# Reading an antibody interface on ribosomal protein bL12

The binder, an antibody Fv, covers a mostly helical surface on the C-terminal domain of large ribosomal subunit protein bL12. Lysines and glutamates mingle there with leucines and a valine, and a short loop links two helices.

Target sequence: MQGGGDGGGAAAAEEKTAFDVVLVSGGPSKLTVVKIVKELTGLGLKEAKDLVDGAPKAVKEGVSKAEADDIVAKLKEAGAEVEVK

Starting binder: VH: EVQLVESGGGLVQPGGSLRLSCAASGFTFSDYWMNWVRQAPGKGLEWVGEIVNKAFGGTTHYAESVKGRFTISRDDSKNSLYLQMNSLKTEDTAVYYCARPYLSSDGVGTYKLGLDPWGQGTTVTVSS VL: DIVMTQTPLSLSVTPGQPASISCKSSQSEDAEYLSFGLNWVLQKPGQSPQRLIYEASNRASGVPDRFSGSGSGTDFTLKISRVEAEDVGVYYCMQSYDLITFGQGTKLEIK

Predicted structure:
Amino acid sequence: MQGGGDGGGAAAAEEKTAFDVVLVSGGPSKLTVVKIVKELTGLGLKEAKDLVDGAPKAVKEGVSKAEADDIVAKLKEAGAEVEVK
Amino acid sequence: EVQLVESGGGLVQPGGSLRLSCAASGFTFSDYWMNWVRQAPGKGLEWVGEIVNKAFGGTTHYAESVKGRFTISRDDSKNSLYLQMNSLKTEDTAVYYCARPYLSSDGVGTYKLGLDPWGQGTTVTVSS
Amino acid sequence: DIVMTQTPLSLSVTPGQPASISCKSSQSEDAEYLSFGLNWVLQKPGQSPQRLIYEASNRASGVPDRFSGSGSGTDFTLKISRVEAEDVGVYYCMQSYDLITFGQGTKLEIK
């Protein structure tokens, strides 16, 4: 096996089971995005607004692919720019 | 039916302590933040504090008038909210309500804003 | 803390006449978000408070359509188009943008 320092990365690869949803931008309609972020994070409304203004920021971490995809759909429908990592 | 029932009020001397309870039923208590609000005799409503649900860390926030003296806690297995009041002052005399944030459904999601329902209240009198 | 200032503090109204209550926030920064957490609450005599209006303008379930909320930024209004005897009580505006604070209350009486 070549690249003996990498410890056989391909053989050690495991299916990713936990995903992070990252708000990249609140977009042009921040008010609706702030309401969604408040629910996702459990923050107060002011803190959720500050999180959106400070994007890029993670808004949910360590969730299933299905949950991550649902969150992404909601945020994108509200006009946000979102990534899953 | 959604119900909140406060208990534990009574007469206490200044500098004393008292613990209030709020028994919840008719909803999934563990999903909700919870609030305490008080009303001094003949006066308006004053927010006392909140506790976030445990899924979001169970953190608490307080009005400045009670910070450092009052502690909010919850026991989700008993559907119960608590208010521990220490170093009580005469200005803490009030009816104490527990209140649940309401869920608002609009086209985007569910939001926990405002307060509905409110309990019936329990009276605390701090007097010499 | 965000201070909510209500005017008037007391109203005496003939049945069938309109009533209007003003609520003004001390917070001008981020005021466009204040309406999301702006509520009106009614406490009828001898009762616990009850929700009337949420998000500045939305009537809670079971609230008659003679009640309406409006406003944005720092200035909000509750209107009752035709006051009825059952409307007596104390009306509070409440902000939940940054923690929670209430206005002083407006007592509505029938004259």

Numbering runs sequentially along each chain, not by an antibody convention. Every structure and every effect on binding here is computed rather than measured. Each round alters the reference, the best design so far, and is compared with it.

## Round 1: heavy-chain L113R

Q: Heavy-chain L113, in CDR-H3, grazes target K38. How would arginine change the interaction?

A: It is predicted to weaken it, so the starting design remains the reference. The variant cannot be placed reliably on the target, leaving the cause unclear.

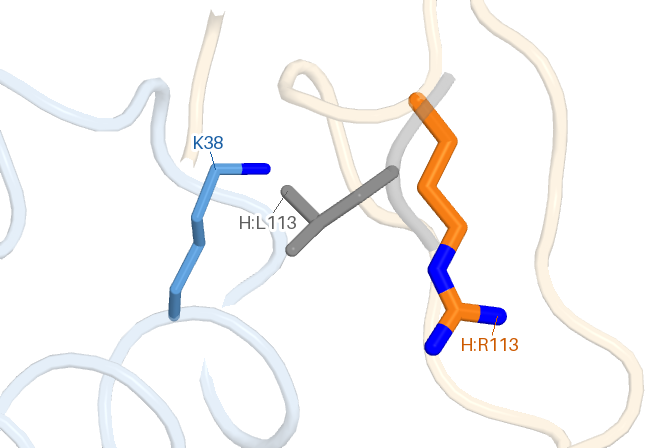
Heavy-chain L113R beside target K38, with the old side chain gray, the new one orange and target residues blue. Only one of the repeated predictions is pictured each time, with dashes for its possible hydrogen bonds; the description keeps to bonds found in a majority of the models.

## Round 2: heavy-chain V52R

Q: Heavy-chain V52, in CDR-H2, just reaches G42 in the target's loop. What is the predicted effect of arginine on binding?

A: Positive, and V52R joins the reference. The arginine forms a salt bridge with target E47, while light-chain E32 gains contact with target L31. The longer, positive side chain probably helps by reaching a charge that valine cannot use.

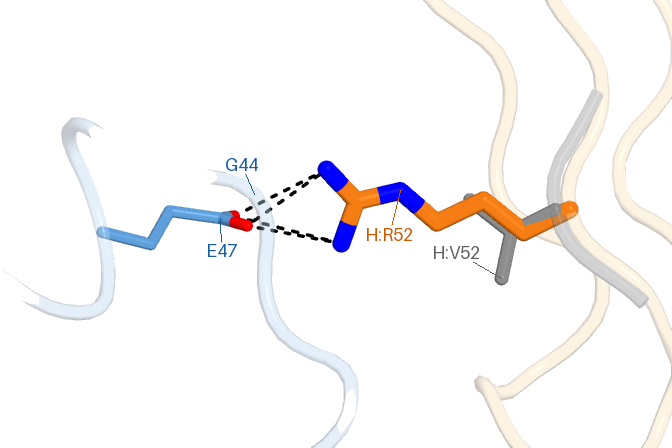
Heavy-chain V52R with target G44 and E47, the old binder laid onto the new pose.

## Round 3: light-chain D30W

Q: Light-chain D30, in CDR-L1, rests against target K49 and forms a salt bridge with it, but lies near the like-charged target D53. Is tryptophan expected to enhance or reduce affinity?

A: It is expected to reduce it sharply, and the swap is dropped. No dependable pose emerges, although trading a charge pair for a bulky ring is a plausible cause.

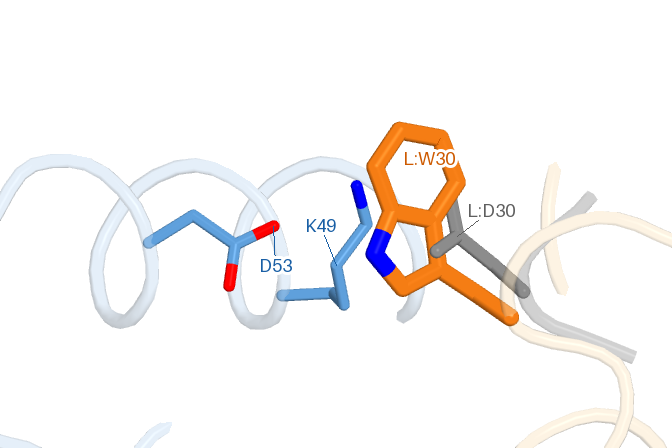
Light-chain D30W with target K49 and D53, the variant laid onto the earlier pose.

## Round 4: heavy-chain K112F + light-chain F36L

Q: Heavy-chain K112, in CDR-H3, brushes target K38, while light-chain F36, in CDR-L1, lies against target L31, K35 and L45. What is the modelled binding outcome of phenylalanine and leucine, respectively?

A: An improvement, and both swaps carry forward. The pose shifts, with heavy-chain F112 meeting target Q2 and light-chain L36 keeping its predecessor's partners. Heavy-chain D106 gains a salt bridge to target K74 and heavy-chain T110 a backbone-to-backbone hydrogen bond with target E39, while light-chain E32 leaves target L31. Removing a positive charge near a lysine may help, as may a smaller nonpolar side chain, but neither swap can be credited alone.

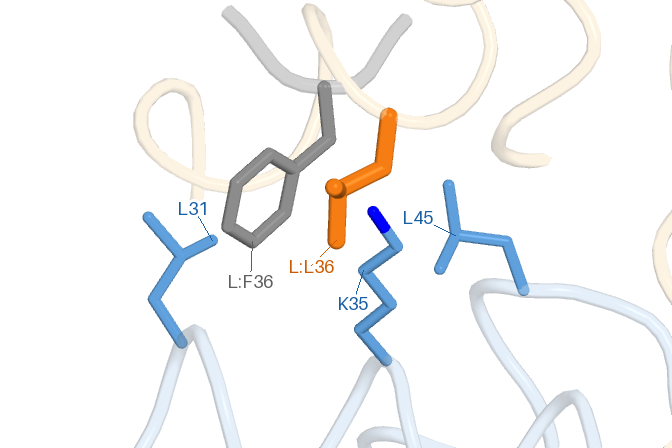
Light-chain F36L with target L31, K35 and L45.

## Round 5: heavy-chain W33Y

Q: Heavy-chain W33, in CDR-H1, contacts target Q2, G3 and L43. Is tyrosine predicted to be harmful or helpful?

A: Harmful, apparently, so tryptophan stays. The binder repositions, and tyrosine hydrogen-bonds to the backbone of target G42. That bond seems a poor substitute for the broad nonpolar contact of the larger ring.

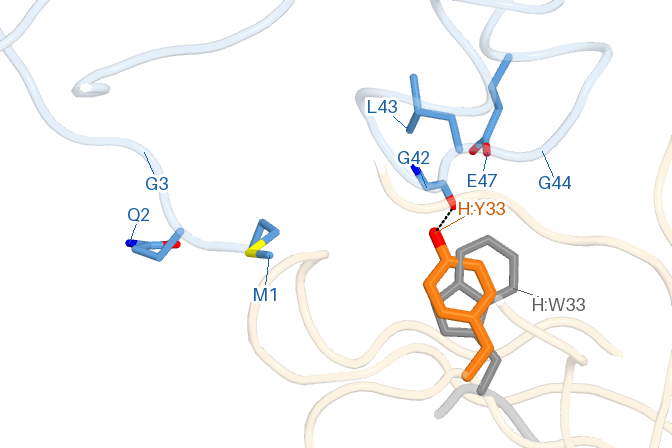
Heavy-chain W33Y with target residues including Q2, G3, G42 and L43.

## Round 6: light-chain S96E

Q: Light-chain S96, in CDR-L3, makes only glancing contact with target L45. How would glutamate change the interaction?

A: It is predicted to strengthen it, and S96E enters the reference. Glutamate also scarcely reaches target L45, so its own contacts do not explain the gain. The benefit may come from a shifted pose, in which heavy-chain V108 meets target L40 and heavy-chain F112 makes a backbone hydrogen bond to target K38. Heavy-chain T110 loses its backbone bond with target E39, and light-chain E55 is no longer close to that like charge.

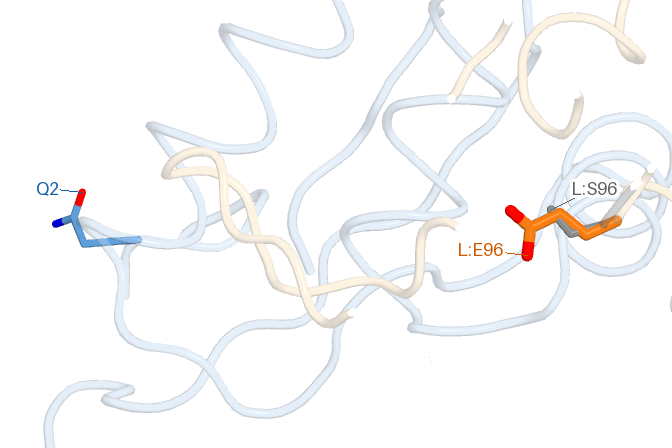
Light-chain S96E with target Q2.

## Round 7: heavy-chain D106K

Q: Heavy-chain D106, in CDR-H3, now sits near target E39, another negative charge. What is the computed effect of lysine on binding?

A: Neutral, and the reference stands. Lysine finds no lasting partner, though heavy-chain V108 gains a backbone hydrogen bond to target E39. The apparent repulsion probably costs little.

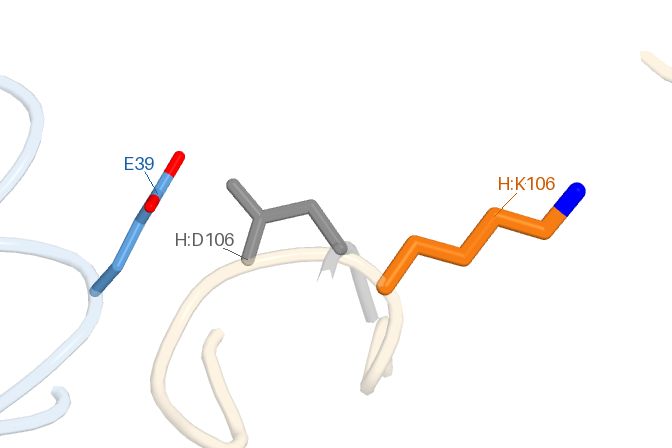
Heavy-chain D106K with target E39.

## Round 8: light-chain E55Q

Q: Light-chain E55, in CDR-L2, forms a salt bridge with target K35. Is glutamine expected to be affinity-enhancing or affinity-reducing?

A: Expected to be neither, so glutamate remains. The uncharged amide only skims target K35. The salt bridge may be worth little overall, as is common when water competes for both charges.

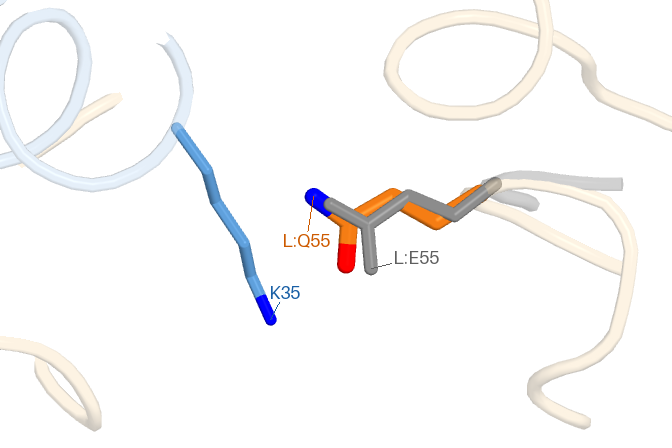
Light-chain E55Q with target K35.

## Round 9: light-chain Y33L

Q: Light-chain Y33, in CDR-L1, nestles among target K30, L31, V34 and K49. What is the predicted binding outcome of leucine?

A: No meaningful shift, and the reference is unchanged. Leucine keeps the same partners, suggesting that nonpolar bulk matters more than a ring. Light-chain D30 gains a salt bridge with target K30 but nears target D53, and light-chain E55 approaches target E39, so the charge effects may offset each other.

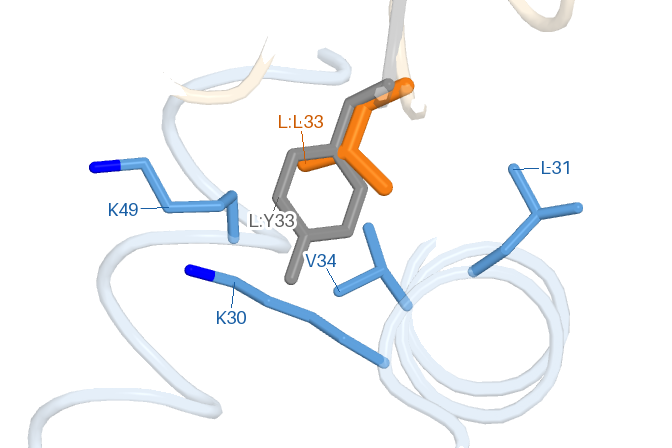
Light-chain Y33L with target K30, L31, V34 and K49.

## Round 10: heavy-chain Y111N

Q: Heavy-chain Y111, in CDR-H3, leans on target E39. Is asparagine harmful or helpful to modelled binding?

A: Neither, apparently, and the swap is set aside. Asparagine retains that contact and hydrogen-bonds to target K38, while heavy-chain T110 regains its backbone bond with target E39. These polar gains may balance the loss of the ring.

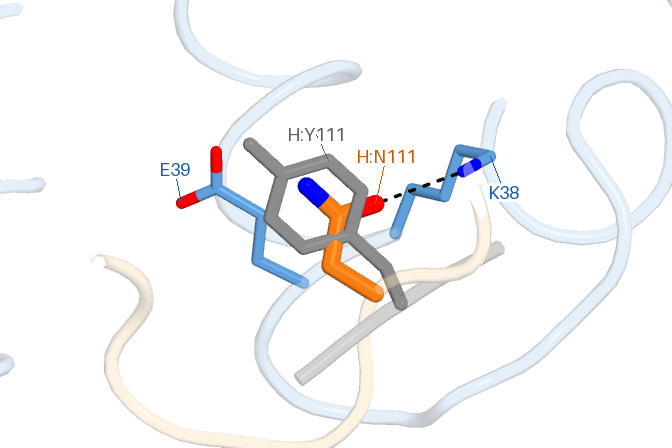
Heavy-chain Y111N with target K38 and E39.

## Round 11: light-chain G37I

Q: Light-chain G37, in CDR-L1, lightly touches target L45. How would isoleucine change the interaction?

A: It is predicted to weaken it greatly, so glycine stays. Isoleucine and light-chain Y33 both gain contact with target L45, while light-chain L36 loses it. A branched side chain may crowd the existing packing or distort a loop shape that glycine permits.

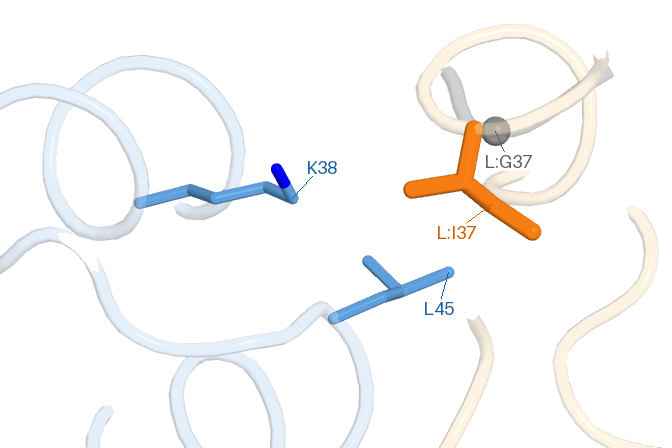
Light-chain G37I with target K38 and L45.

## Round 12: light-chain Y33F

Q: Light-chain Y33 lies against target K30, L31, V34 and K49. What is the predicted effect of phenylalanine on binding?

A: Neutral, and the reference keeps tyrosine. The ring holds the same contacts without its hydroxyl. Together with the leucine result, this suggests that the site mainly needs a sizeable hydrophobic side chain.

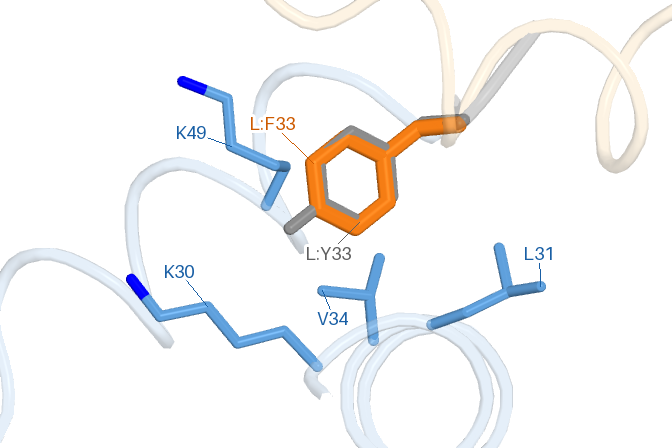
Light-chain Y33F with target K30, L31, V34 and K49.

## Round 13: light-chain E55Y

Q: Light-chain E55 pairs with the positive charge of target K35. Is tyrosine expected to enhance or reduce affinity?

A: It is expected to do neither, and is not adopted. Tyrosine lies along target K35 and hydrogen-bonds to target E39. Since glutamine fares similarly with little contact, the position seems undemanding.

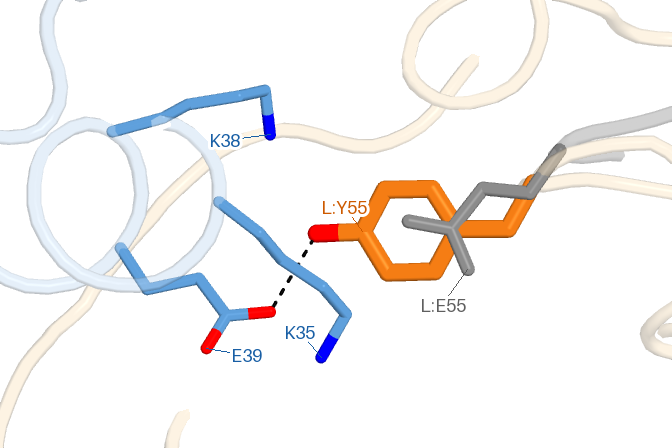
Light-chain E55Y with target K35, K38 and E39.

## Round 14: heavy-chain G109R

Q: Heavy-chain G109, in CDR-H3, makes faint contact with target E39. What is the computed binding outcome of arginine?

A: No meaningful shift, so the reference holds. Arginine contacts target E39 and L40, forming a salt bridge with the former, but nears the positive target K74. Heavy-chain V108 trades target L40 for target K60 and E67, and light-chain E55 approaches target E39. Gains and penalties plausibly cancel.

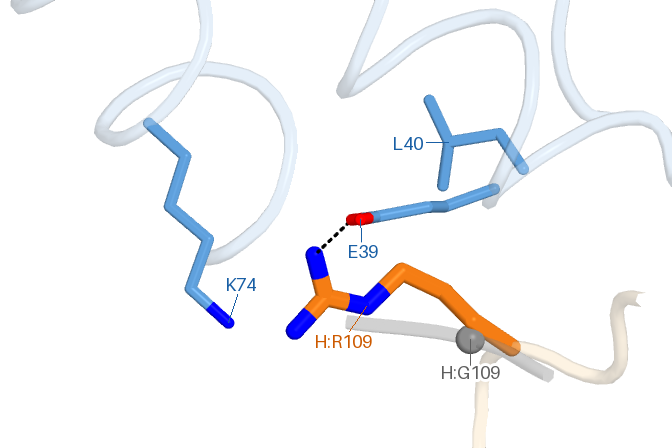
Heavy-chain G109R with target E39, L40 and K74.

## Round 15: heavy-chain F56T + light-chain Y97E

Q: Heavy-chain F56, in CDR-H2, covers target G42 and L43. Light-chain Y97, in CDR-L3, rests on target L45 and K46, sharing a backbone hydrogen bond with the latter. Is replacing them with threonine and glutamate, respectively, predicted to be harmful or helpful?

A: Very harmful, apparently, and neither swap is kept. Threonine retains only target L43. Glutamate keeps target L45 and the backbone bond but loses the packing against target K46. Lost aromatic surface is a likely cause, though each swap's share is unknown.

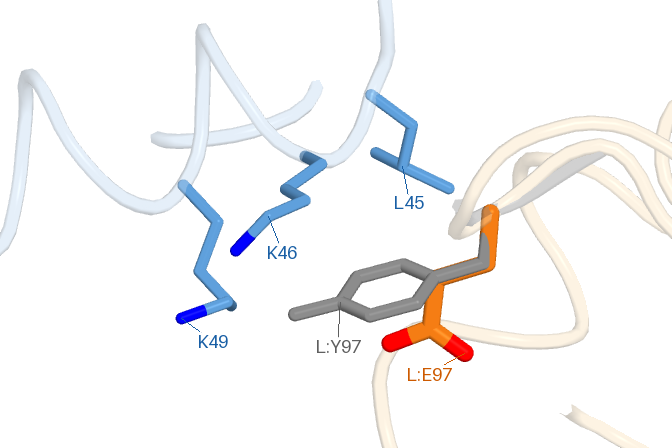
Light-chain Y97E with target L45, K46 and K49.

## Round 16: heavy-chain T110N

Q: Heavy-chain T110, in CDR-H3, grazes target E39 and G42. How would asparagine change the modelled interaction?

A: It likely wouldn't change it, and threonine remains. Asparagine just reaches target G42, while light-chain Y97 gains contact with target K49. Neither side chain at the swapped position seems engaged enough to matter much.

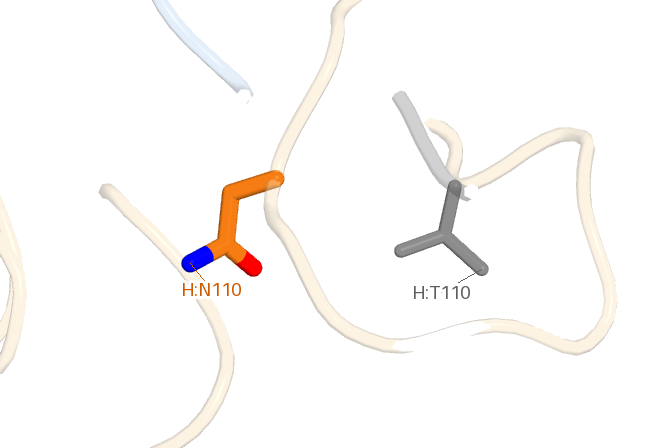
Heavy-chain T110N, the old binder laid onto the new pose, with no target residue near enough to draw.

## Round 17: light-chain L36Q

Q: Light-chain L36 sits against target L31, K35 and L45. What is the predicted effect of glutamine on binding?

A: Negative, and strongly so, which leaves leucine in place. In a shifted pose, glutamine hydrogen-bonds to the backbone of target K30 and L31 but packs only against the latter, and heavy-chain V108 loses target L40. Leucine and phenylalanine both span this largely nonpolar patch, which probably suits a polar amide poorly.

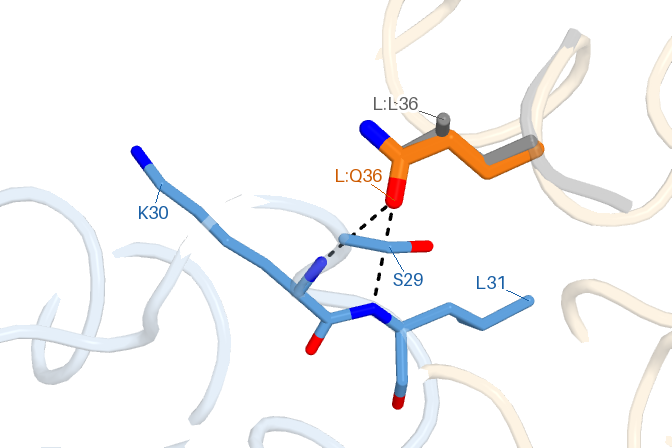
Light-chain L36Q with target S29, K30 and L31, the old binder laid onto the new pose.

## Heavy-chain V52R + K112F with light-chain F36L + S96E

The best design overall is the reference from round 6. It carries these swaps and is predicted to bind far better than the start, with a confidently modelled interface.

Final binder: VH: EVQLVESGGGLVQPGGSLRLSCAASGFTFSDYWMNWVRQAPGKGLEWVGEIRNKAFGGTTHYAESVKGRFTISRDDSKNSLYLQMNSLKTEDTAVYYCARPYLSSDGVGTYFLGLDPWGQGTTVTVSS VL: DIVMTQTPLSLSVTPGQPASISCKSSQSEDAEYLSLGLNWVLQKPGQSPQRLIYEASNRASGVPDRFSGSGSGTDFTLKISRVEAEDVGVYYCMQEYDLITFGQGTKLEIK

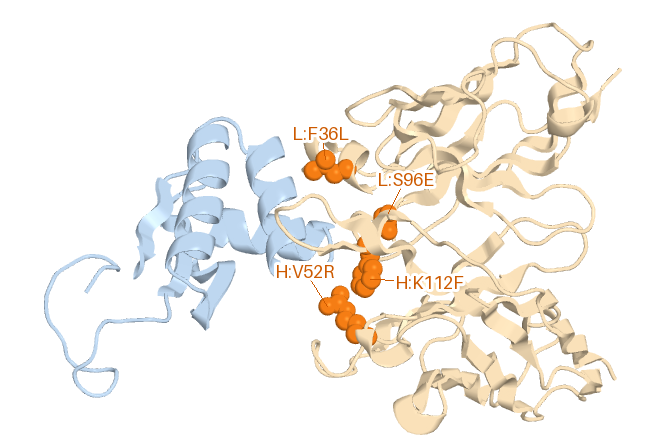
The whole final complex, with the target pale blue, the binder pale orange and side chains that differ from the start as orange spheres.

## What this target wants

The predictions favor nonpolar cover over target L31, V34, L43 and L45. On the light chain, that means leucine at 36, glycine beside it at 37, and tyrosine, phenylalanine or leucine at 33. Over target L43, heavy-chain position 33 prefers tryptophan to tyrosine. The aromatic heavy-chain F56 and light-chain Y97 are worth keeping, though they are tested only together.

Around this core, the predictions favor heavy-chain R52 opposite target E47 and light-chain D30 opposite target K49. They also favor light-chain E96, perhaps through the pose, and heavy-chain F112 in combination with light-chain L36. Light-chain 55 and heavy-chain 106, 109, 110 and 111 accept the swaps tried without clear benefit.

The changes to avoid are bulk at light-chain 30 or 37, a polar side chain at light-chain 36, arginine at heavy-chain 113, and the joint loss of the rings at heavy-chain 56 and light-chain 97. In these models, a new hydrogen bond does not appear to repay lost packing on the target's leucines.